Designing a minibinder against a helix-turn-helix protein from Paenibacillus

How do you cover an oily patch of protein when charged side chains and exposed backbone lie right beside it? That is the chemical problem at this site. The hydrocarbon needs a partner of matching shape, while any polar group that loses its water needs a hydrogen bond in return. Our target is a helix-turn-helix domain-containing protein from Paenibacillus, possibly just one domain of it, and our binder has 92 residues.

Here is the target: MKKTKKMGIGTVRRELGYSIEEAATYANITPDELTGYEADHSTTPILVAVKLLEFYDVPFEKIAFRN

And here is the starting binder: SLEEIFERLGFSKRFRKLYERLAGGDGGKNFDVSKYKSKQDLQEQIVLVVADLKRNKRKLSDVAEELEKMSIEELRKELVRLLREAERKINQ

Co-folded model of the target and the binder:
Amino acid sequence: MKKTKKMGIGTVRRELGYSIEEAATYANITPDELTGYEADHSTTPILVAVKLLEFYDVPFEKIAFRN
Amino acid sequence: SLEEIFERLGFSKRFRKLYERLAGGDGGKNFDVSKYKSKQDLQEQIVLVVADLKRNKRKLSDVAEELEKMSIEELRKELVRLLREAERKINQ
């Protein structure tokens, strides 16, 4: 069945108004690393993913970490 | 009803689909997790399960730190263990 696409982590950050620097700091990664993950989130380490969702206050099931 | 049980336990639609897919047709006795070929895939599934099964009892970042230290075989065993715990709650 077709479903509405889940939001990517970059879309969530931009809609909530957080800068790359703020989110990267919370997740304990560099801004360049976060930029890369937002462009291709299939390789995002699980700890980074969980910390970003914690920072954004978004349930884990709402975010696409695969296409 | 089974739907009422899932709702009472607070299991998300995504977790319900995962559980049903892995339980097969015989009520969850033989969870098949061999389809997950990467540690990252297994870690994602485990976090999804913990988010529902241990809601408000475990910080997901702590869980993620633990999972990053596990081998792929340890991750498979952990996923099966959690699915069996969910099965016990469903059958109560």
């Amino acid at each position: 069945m077709k479903k509405t696409k889940k939001m990517g982590i970059g879309t969530v950050r931009r809609e909530l108004g957080y800068s790359i620097e703020e989110a990267a700091t919370y997740a304990n990664i560099t801004p360049d690393e976060l930029t890369g993950y937002e462009a291709d989130h299939s390789t995002t380490p699980i700890l980074v993913a969980v910390k970003l969702l914690e920072f954004y206050d978004v349930p884990f099931e709402k975010i696409a970490f695969r296409n | 009803s089974l739907e009422e049980i899932f709702e009472r336990l607070g299991f998300s639609k995504r977790f319900r689909k995962l559980y049903e897919r892995l339980a097969g047709g015989d009520g969850g006795k033989n969870f098949d997790v061999s389809k997950y070929k990467s540690k990252q895939d297994l870690q994602e599934q485990i976090v999804l399960v913990v988010a529902d099964l241990k809601r408000n009892k475990r910080k997901l970042s702590d869980v993620a730190e633990e999972l990053e230290k596990m081998s792929i075989e340890e991750l498979r065993k952990e996923l099966v263990r959690l699915l069996r715990e969910a099965e016990r709650k469903i059958n109560q």

Structures and effects alike are computed, so each verdict comes from a prediction and never from an assay.

At the start, the binder's third and fourth helices cover target Ile46, Leu47 and Phe60. Its Arg14 reaches the backbone of target Glu61, and its Asp41 forms a salt bridge with target Arg66. Each mutant is made from the running best and compared with it. I will mark target residues as such, and all the others belong to the binder.

Mutant 1. Changing Ser12 to Tyr, Leu48 to Arg and Ala64 to Met appears highly detrimental to predicted binding. Before the edits, Ser12, in a loop, touches target Glu61. Leu48, in the third helix, rests against target Phe60 and Glu61, and Ala64, in the fourth, against target Ile46 and Leu47. Afterward there is no reliable bound structure to inspect. All three side chains grow and one brings charge to an oily surface, so crowding or buried charge may be responsible, but we cannot single out an edit.

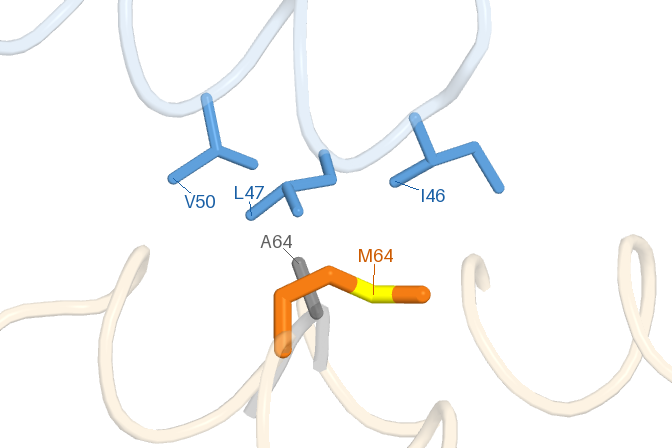
Ala64 to Met near target Ile46, Leu47 and Val50, with the old side chain gray, the new one orange and target residues blue, as in all the close-ups. The close-ups each come from a single predicted structure, whose polar contacts are dashed; the text follows the consensus of the predictions, so the two can differ.

Mutant 2. Introduce Ser61 to Thr and what you get is no real shift in predicted binding. This serine, in the fourth helix, only grazes target Leu47, Val50, Lys51 and Glu54. Threonine adds a methyl group and settles against target Val50 and Lys51, while Gln40 loses touch with target Thr43. Perhaps the gain and loss cancel. We keep the starting design.

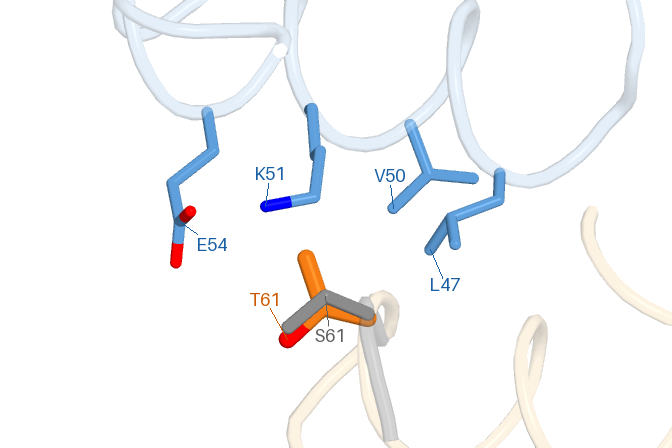
Ser61 to Thr, with target Leu47, Val50, Lys51 and Glu54.

Mutant 3. Predicted affinity for the Gln45 to Asn mutant goes up. Neither amide holds a consistent contact with the target from this third-helix position, so the effect seems indirect. Arg14 gains contact with target Ala64, Asp41 with target Arg66, and Glu44 with target Phe60, although Gln40 leaves target Thr43. A side chain shorter by one methylene may let its neighbors seat more closely. This becomes the running best.

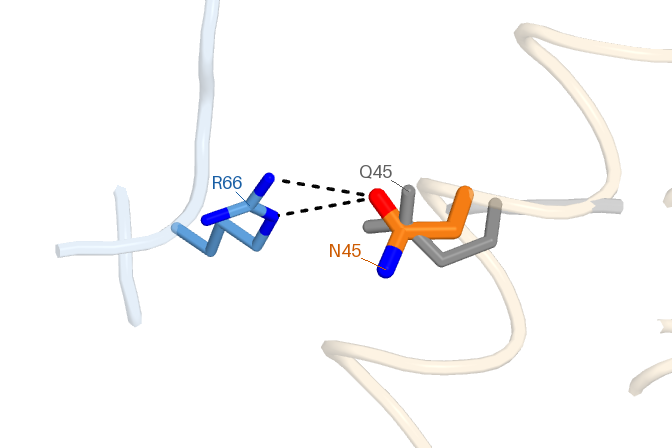
Gln45 to Asn, with target Arg66.

Mutant 4. Asp52 to Asn appears detrimental to binding in the prediction. The aspartate, in the third helix, lies close to target Glu61, and you might expect relief from separating two negative charges. The neutral asparagine removes that pairing and makes no lasting contact of its own. The contacts do not explain the decline, and we keep Asp52.

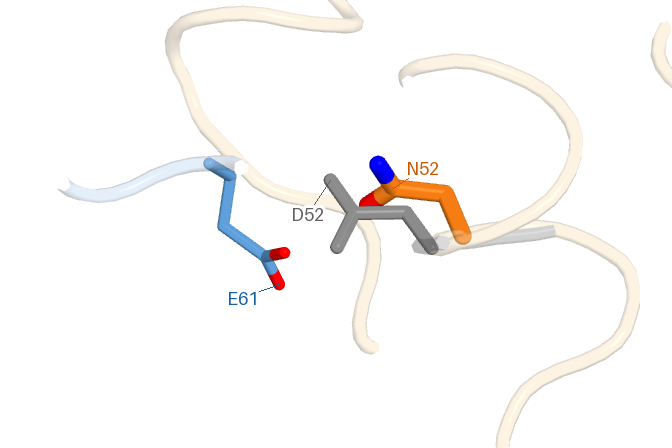
Asp52 to Asn, with target Glu61.

Mutant 5. Introduce Glu65 to Asp and you get a decline in modelled binding. From the fourth helix, the glutamate lies against target Leu47. The shorter aspartate trades that for a salt bridge with target Lys51. Elsewhere, Gln43 reaches target Leu47, and Glu44 reaches target Ile46 and pairs with target Arg66. But Ser12 and Arg14 lose contact with target Glu61, and Arg14 loses a hydrogen bond to the backbone of target Phe60. The binder seems to shift, and the new salt bridges apparently do not cover the cost.

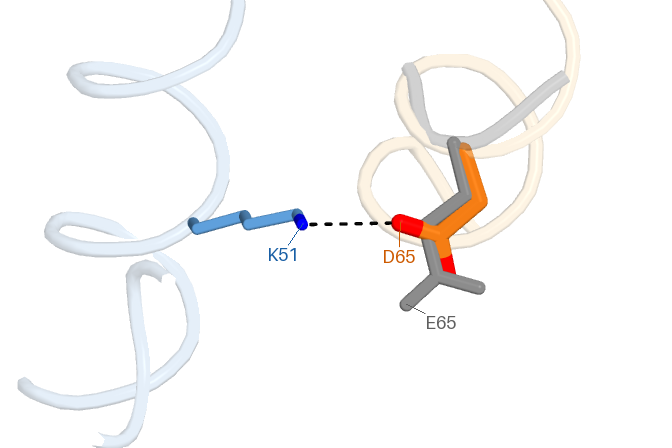
Glu65 to Asp, with target Lys51 and the old binder laid onto the new pose.

Mutant 6. Predicted affinity for the Lys59 to Asn mutant goes down. Both side chains merely brush target Glu54 from a loop. Ser61 gains a hydrogen bond to that glutamate, but Asp41 loses contact with target Arg66, and Glu44 lets go of target Phe60 and the backbone of target Phe65. Removing a positive charge near an acid may matter, though the visible losses are far from the edit.

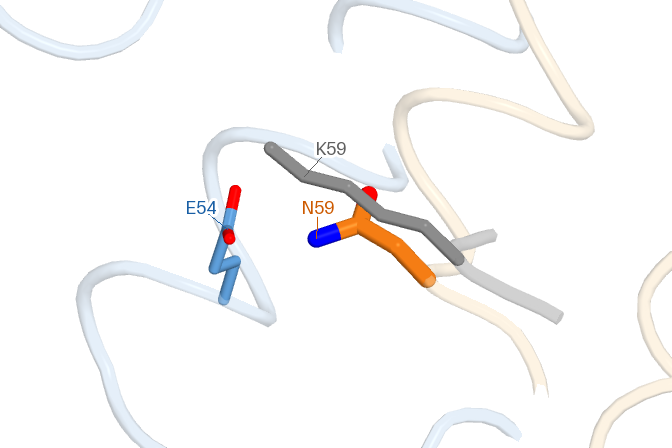
Lys59 to Asn, with target Glu54.

Mutant 7. Combining Arg14 to Asn, Val47 to Trp and Ser61 to Met appears severely detrimental to predicted binding. Arg14, in the second helix, had been hydrogen bonding to the backbone of target Phe60, Glu61 and Ile63. Val47, in the third, had nestled among target Ile46, Val50 and Phe60, with Ser61 at the fringe. The mutant finds no convincing placement. Asparagine probably lacks arginine's reach, and tryptophan may overfill the valine's space, but these effects cannot be separated.

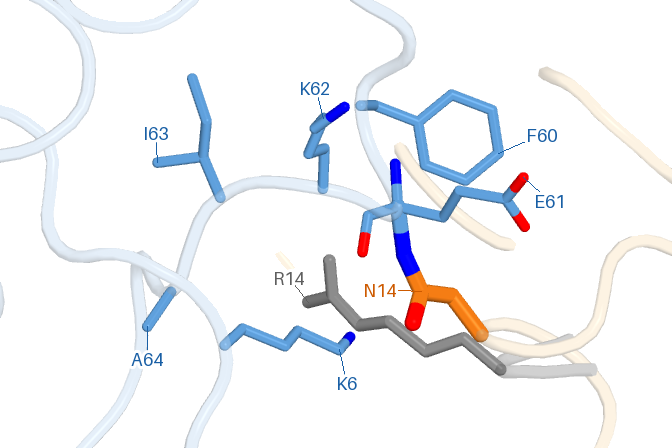
Arg14 to Asn, with target Lys6 and the stretch from target Phe60 to Ala64.

Mutant 8. Introduce Glu44 to Asp, Asn45 to Phe and Val47 to Lys, and you get a steep decline in predicted binding. All three sit in the third helix. Glu44 had lain along target Phe60, Phe65 and Arg66, hydrogen bonding to the backbone of the last two, while Asn45 had no regular partner. Again the new complex is too uncertain to read. Shortening Glu44 could break those bonds, and lysine would put charge among oily groups. The phenylalanine's share is unknown.

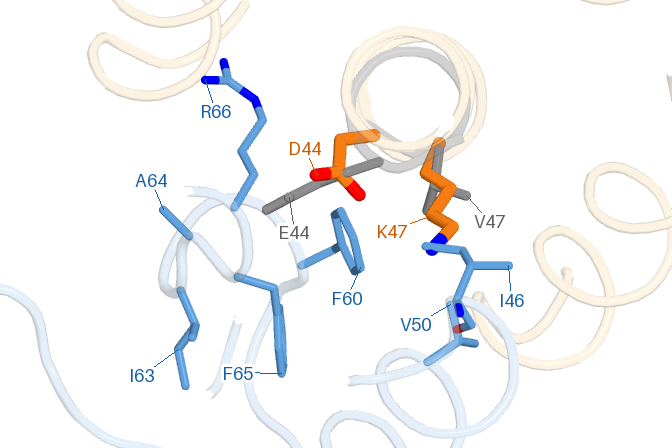
Glu44 to Asp and Val47 to Lys, laid onto the earlier pose, with target residues including Ile46, Val50, Phe60, Phe65 and Arg66.

Mutant 9. Predicted affinity for the Val47 to Pro mutant drops sharply. Valine's fit against target Ile46, Val50 and Phe60 gives way to no trustworthy pose, this time from a single edit. Proline is nonpolar too, but it lacks the backbone hydrogen that a helix needs. I infer that this position requires an intact helix as well as a suitable side chain.

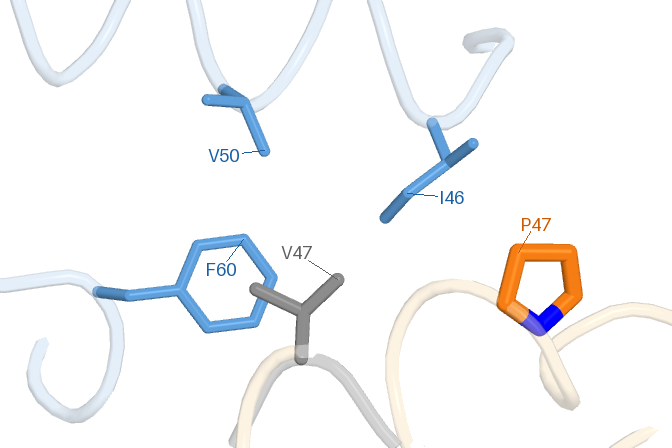
Val47 to Pro, laid onto the earlier pose, with target Ile46, Val50 and Phe60.

Mutant 10. Asp41 to Ser appears detrimental to computed binding. The aspartate, in the third helix, sits against target Arg66, which the short, neutral serine scarcely reaches. Glu44 forms a salt bridge with that arginine but loses target Phe60 and its bond to the backbone of target Phe65. Arg14 also loses its bond to the backbone of target Phe60. Asp41 may keep the arginine occupied and leave Glu44 free to bind backbone.

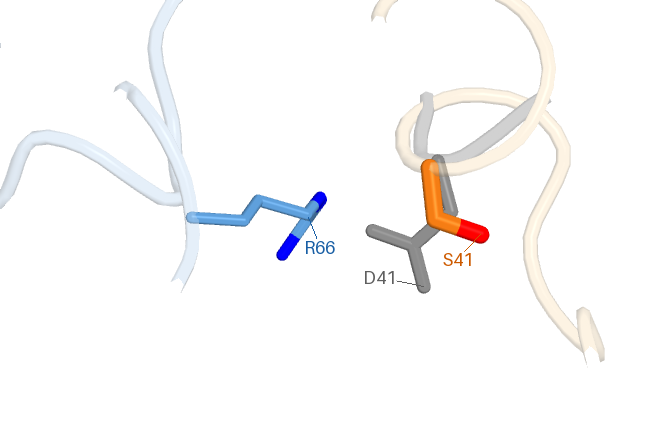
Asp41 to Ser, with target Arg66.

Mutant 11. Introduce Phe31 to Pro, Gln40 to Glu and Asp52 to Asn, and what you get is an improvement in predicted binding. Loop position 31 has no regular target contact either way. In the third helix, Gln40 had bonded to the backbone of target Thr44, whereas Glu40 lies against target Arg66. Asn52 just skims target Glu61. Asp41 loses some close contact with target Arg66, but it and Glu44 gain hydrogen bonds to target Asn67. Another acid near the arginine is an attractive explanation, yet no mutant isolates it, and Asn52 alone was unfavorable earlier. All three edits enter the running best.

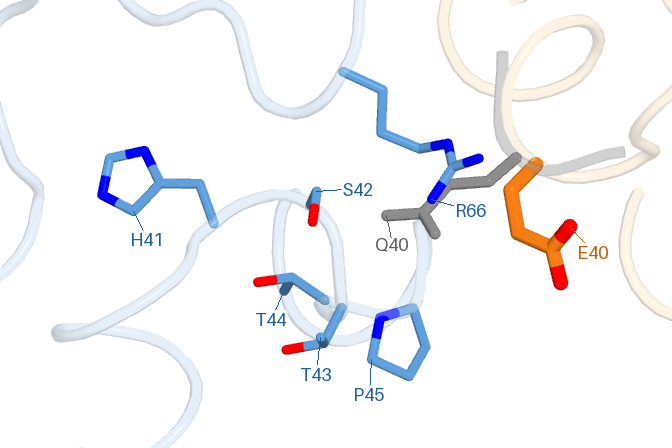
Gln40 to Glu, with target His41 through Pro45 and target Arg66.

Mutant 12. Predicted affinity for the Glu40 to Tyr mutant goes down a long way. Tyrosine abandons target Arg66 and only brushes target Thr44 and Pro45. Glu44 also loses contact with that arginine, and both Asp41 and Glu44 lose hydrogen bonds to target Asn67. A bulky ring seems poorly suited to a place that accommodates flexible, polar glutamine or glutamate.

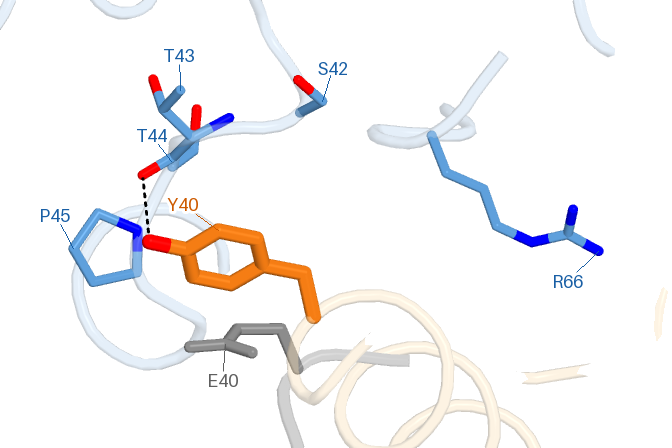
Glu40 to Tyr, with target Ser42 through Pro45 and target Arg66.

Mutant 13. Gln43 to Ile appears strongly detrimental to predicted binding. Both residues touch target Ile46 from the third helix, so an oily replacement sounds reasonable. But the neighbors rearrange. Glu40 moves to target Ile46, Glu44 pairs with target Arg66 and leaves target Phe65, and Asp41 loses its backbone bond to target Asn67. Isoleucine branches close to the backbone, which may force the helix to sit differently.

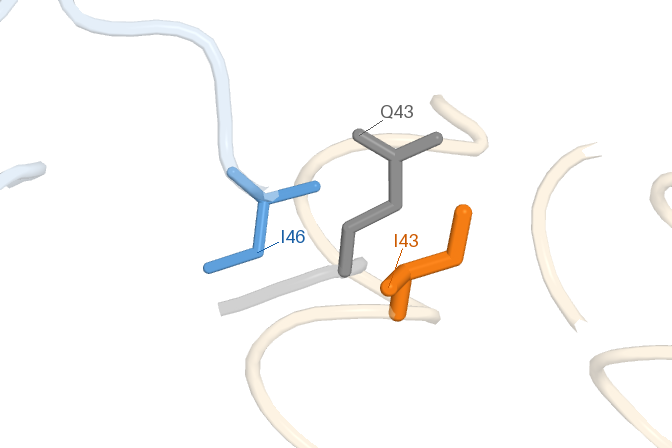
Gln43 to Ile, with target Ile46.

Mutant 14. Introduce Asp41 to Glu, Asn45 to Gln and Leu48 to Ile, and predicted binding declines heavily. In the running best, Asp41 has a salt bridge with target Arg66 and a backbone bond to target Asn67. Asn45 now bonds to target Asn67 too, and Leu48 touches target Glu61. None of the replacements holds a contact. Arg14 also slips from target Phe60, Glu61 and Ala64 and approaches the like charge of target Lys6. Each edit preserves chemical class, so length and branching probably matter, though we cannot apportion the loss.

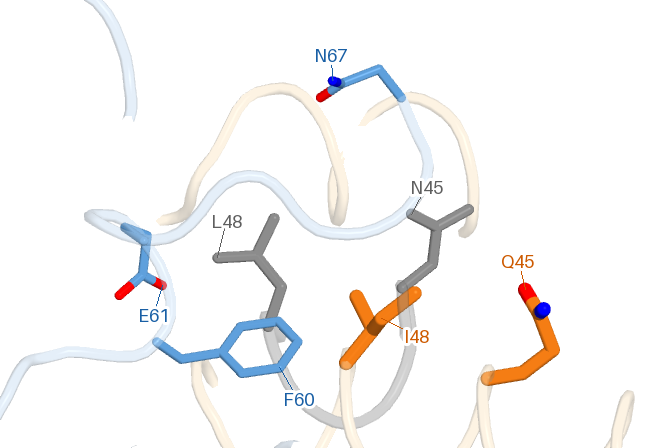
Leu48 to Ile and Asn45 to Gln, with target Phe60, Glu61 and Asn67.

Mutant 15. Predicted affinity for the Ser61 to Thr mutant goes up. Serine makes only glancing contact with target Leu47, Val50 and Glu54, while threonine rests against target Val50, and no other contact is lost. The extra methyl plausibly fills a small gap. The same edit made no clear difference in the starting design, so its value seems to depend on the rest of the binder. Thr61 joins the running best.

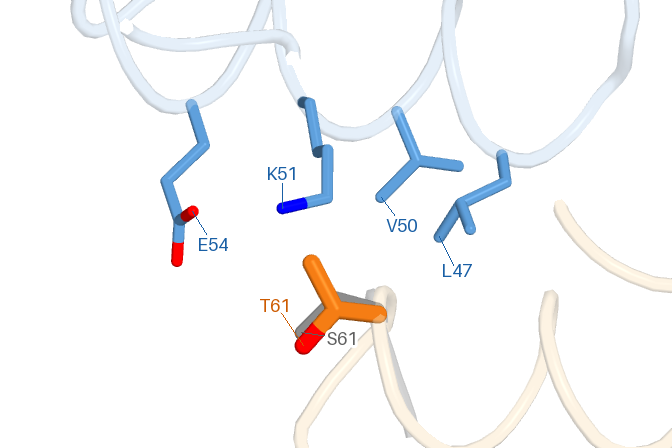
Ser61 to Thr, with target Leu47, Val50, Lys51 and Glu54.

Mutant 16. Leu22 to Ala appears inconsequential for predicted binding. Neither side chain engages the target from this position in the second helix, which probably explains the tolerance. The running best keeps its leucine.

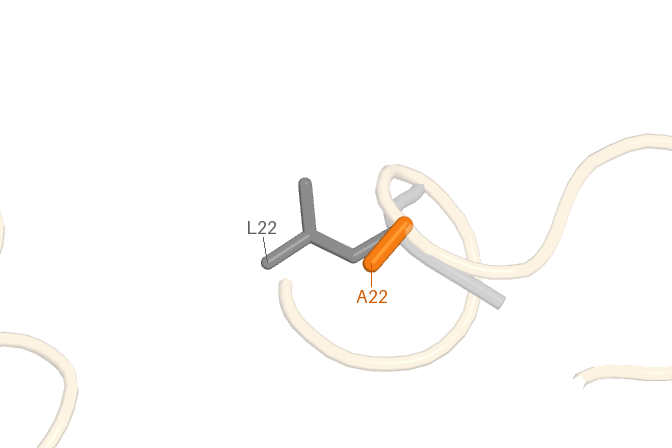
Leu22 to Ala, with no target residue close enough to draw.

Mutant 17. Introduce Arg14 to Met, Val47 to Ile and Leu48 to Ile, and you get a large decline in modelled binding. Methionine touches target Lys6 and Glu61 but cannot replace arginine's hydrogen bonds to the backbone of target Glu61 and Ile63. Ile47 keeps target Ile46 and Phe60 but loses target Val50, and Ile48 keeps only target Phe60. Ser12 gains a hydrogen bond to target Glu61, while Arg55 loses its salt bridge there and Glu44 loses the backbone of target Asn67. Missing hydrogen bonds and altered packing could both contribute.

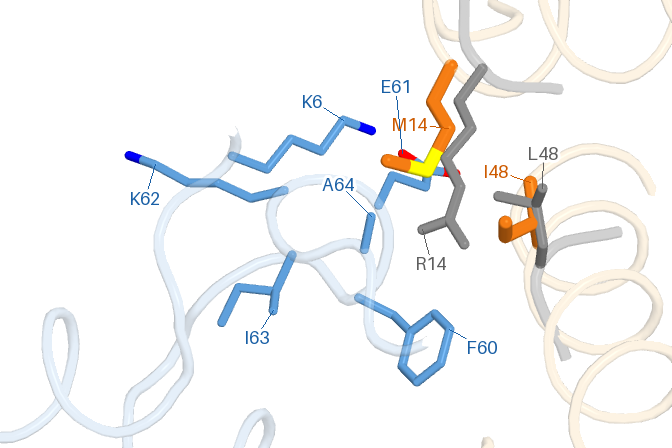
Arg14 to Met and Leu48 to Ile, with target Lys6 and target Phe60 through Ala64.

The best design overall is mutant 15, which carries Pro31, Glu40, Asn45, Asn52 and Thr61. It is predicted to bind far better than the start, with a confidently modelled interface.

Its sequence is: SLEEIFERLGFSKRFRKLYERLAGGDGGKNPDVSKYKSKEDLQENIVLVVANLKRNKRKLTDVAEELEKMSIEELRKELVRLLREAERKINQ

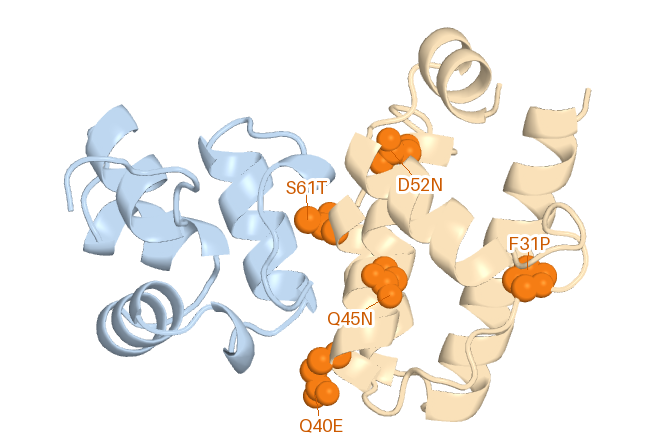
The final complex, with the target pale blue, the binder pale orange and side chains that differ from the start as orange spheres.

So what does this target want? Over target Ile46, Leu47, Val50 and Phe60, the predictions favor modest nonpolar side chains on intact helices: Val47, Leu48, Leu60 and Ala64, joined by the methyl of Thr61. Long polar residues line that patch, with Gln43 and Glu68 against target Ile46 and Glu65 against target Leu47.

Along the target's final stretch, they favor polar groups with the proper reach. Arg14 binds the backbone of target Glu61 and Ile63, Arg55 pairs with target Glu61, and Glu44 binds the backbone from target Phe65 to Asn67. Ser38, Glu40 and Asp41 gather around target Arg66, with the short amide of Asn45 nearby.

The predictions argue against proline at binder position 47, tyrosine at 40, isoleucine at 43, serine at 41, asparagine at 59 and aspartate at 65. Replacing Arg14, shortening Glu44, reshaping Leu48, or adding bulk or charge over the oily patch also looks unfavorable, though that evidence comes only from combined edits. Above all, the predictions favor preserving the hydrogen bonds to the target's backbone, since a new salt bridge repeatedly fails to make up for losing them.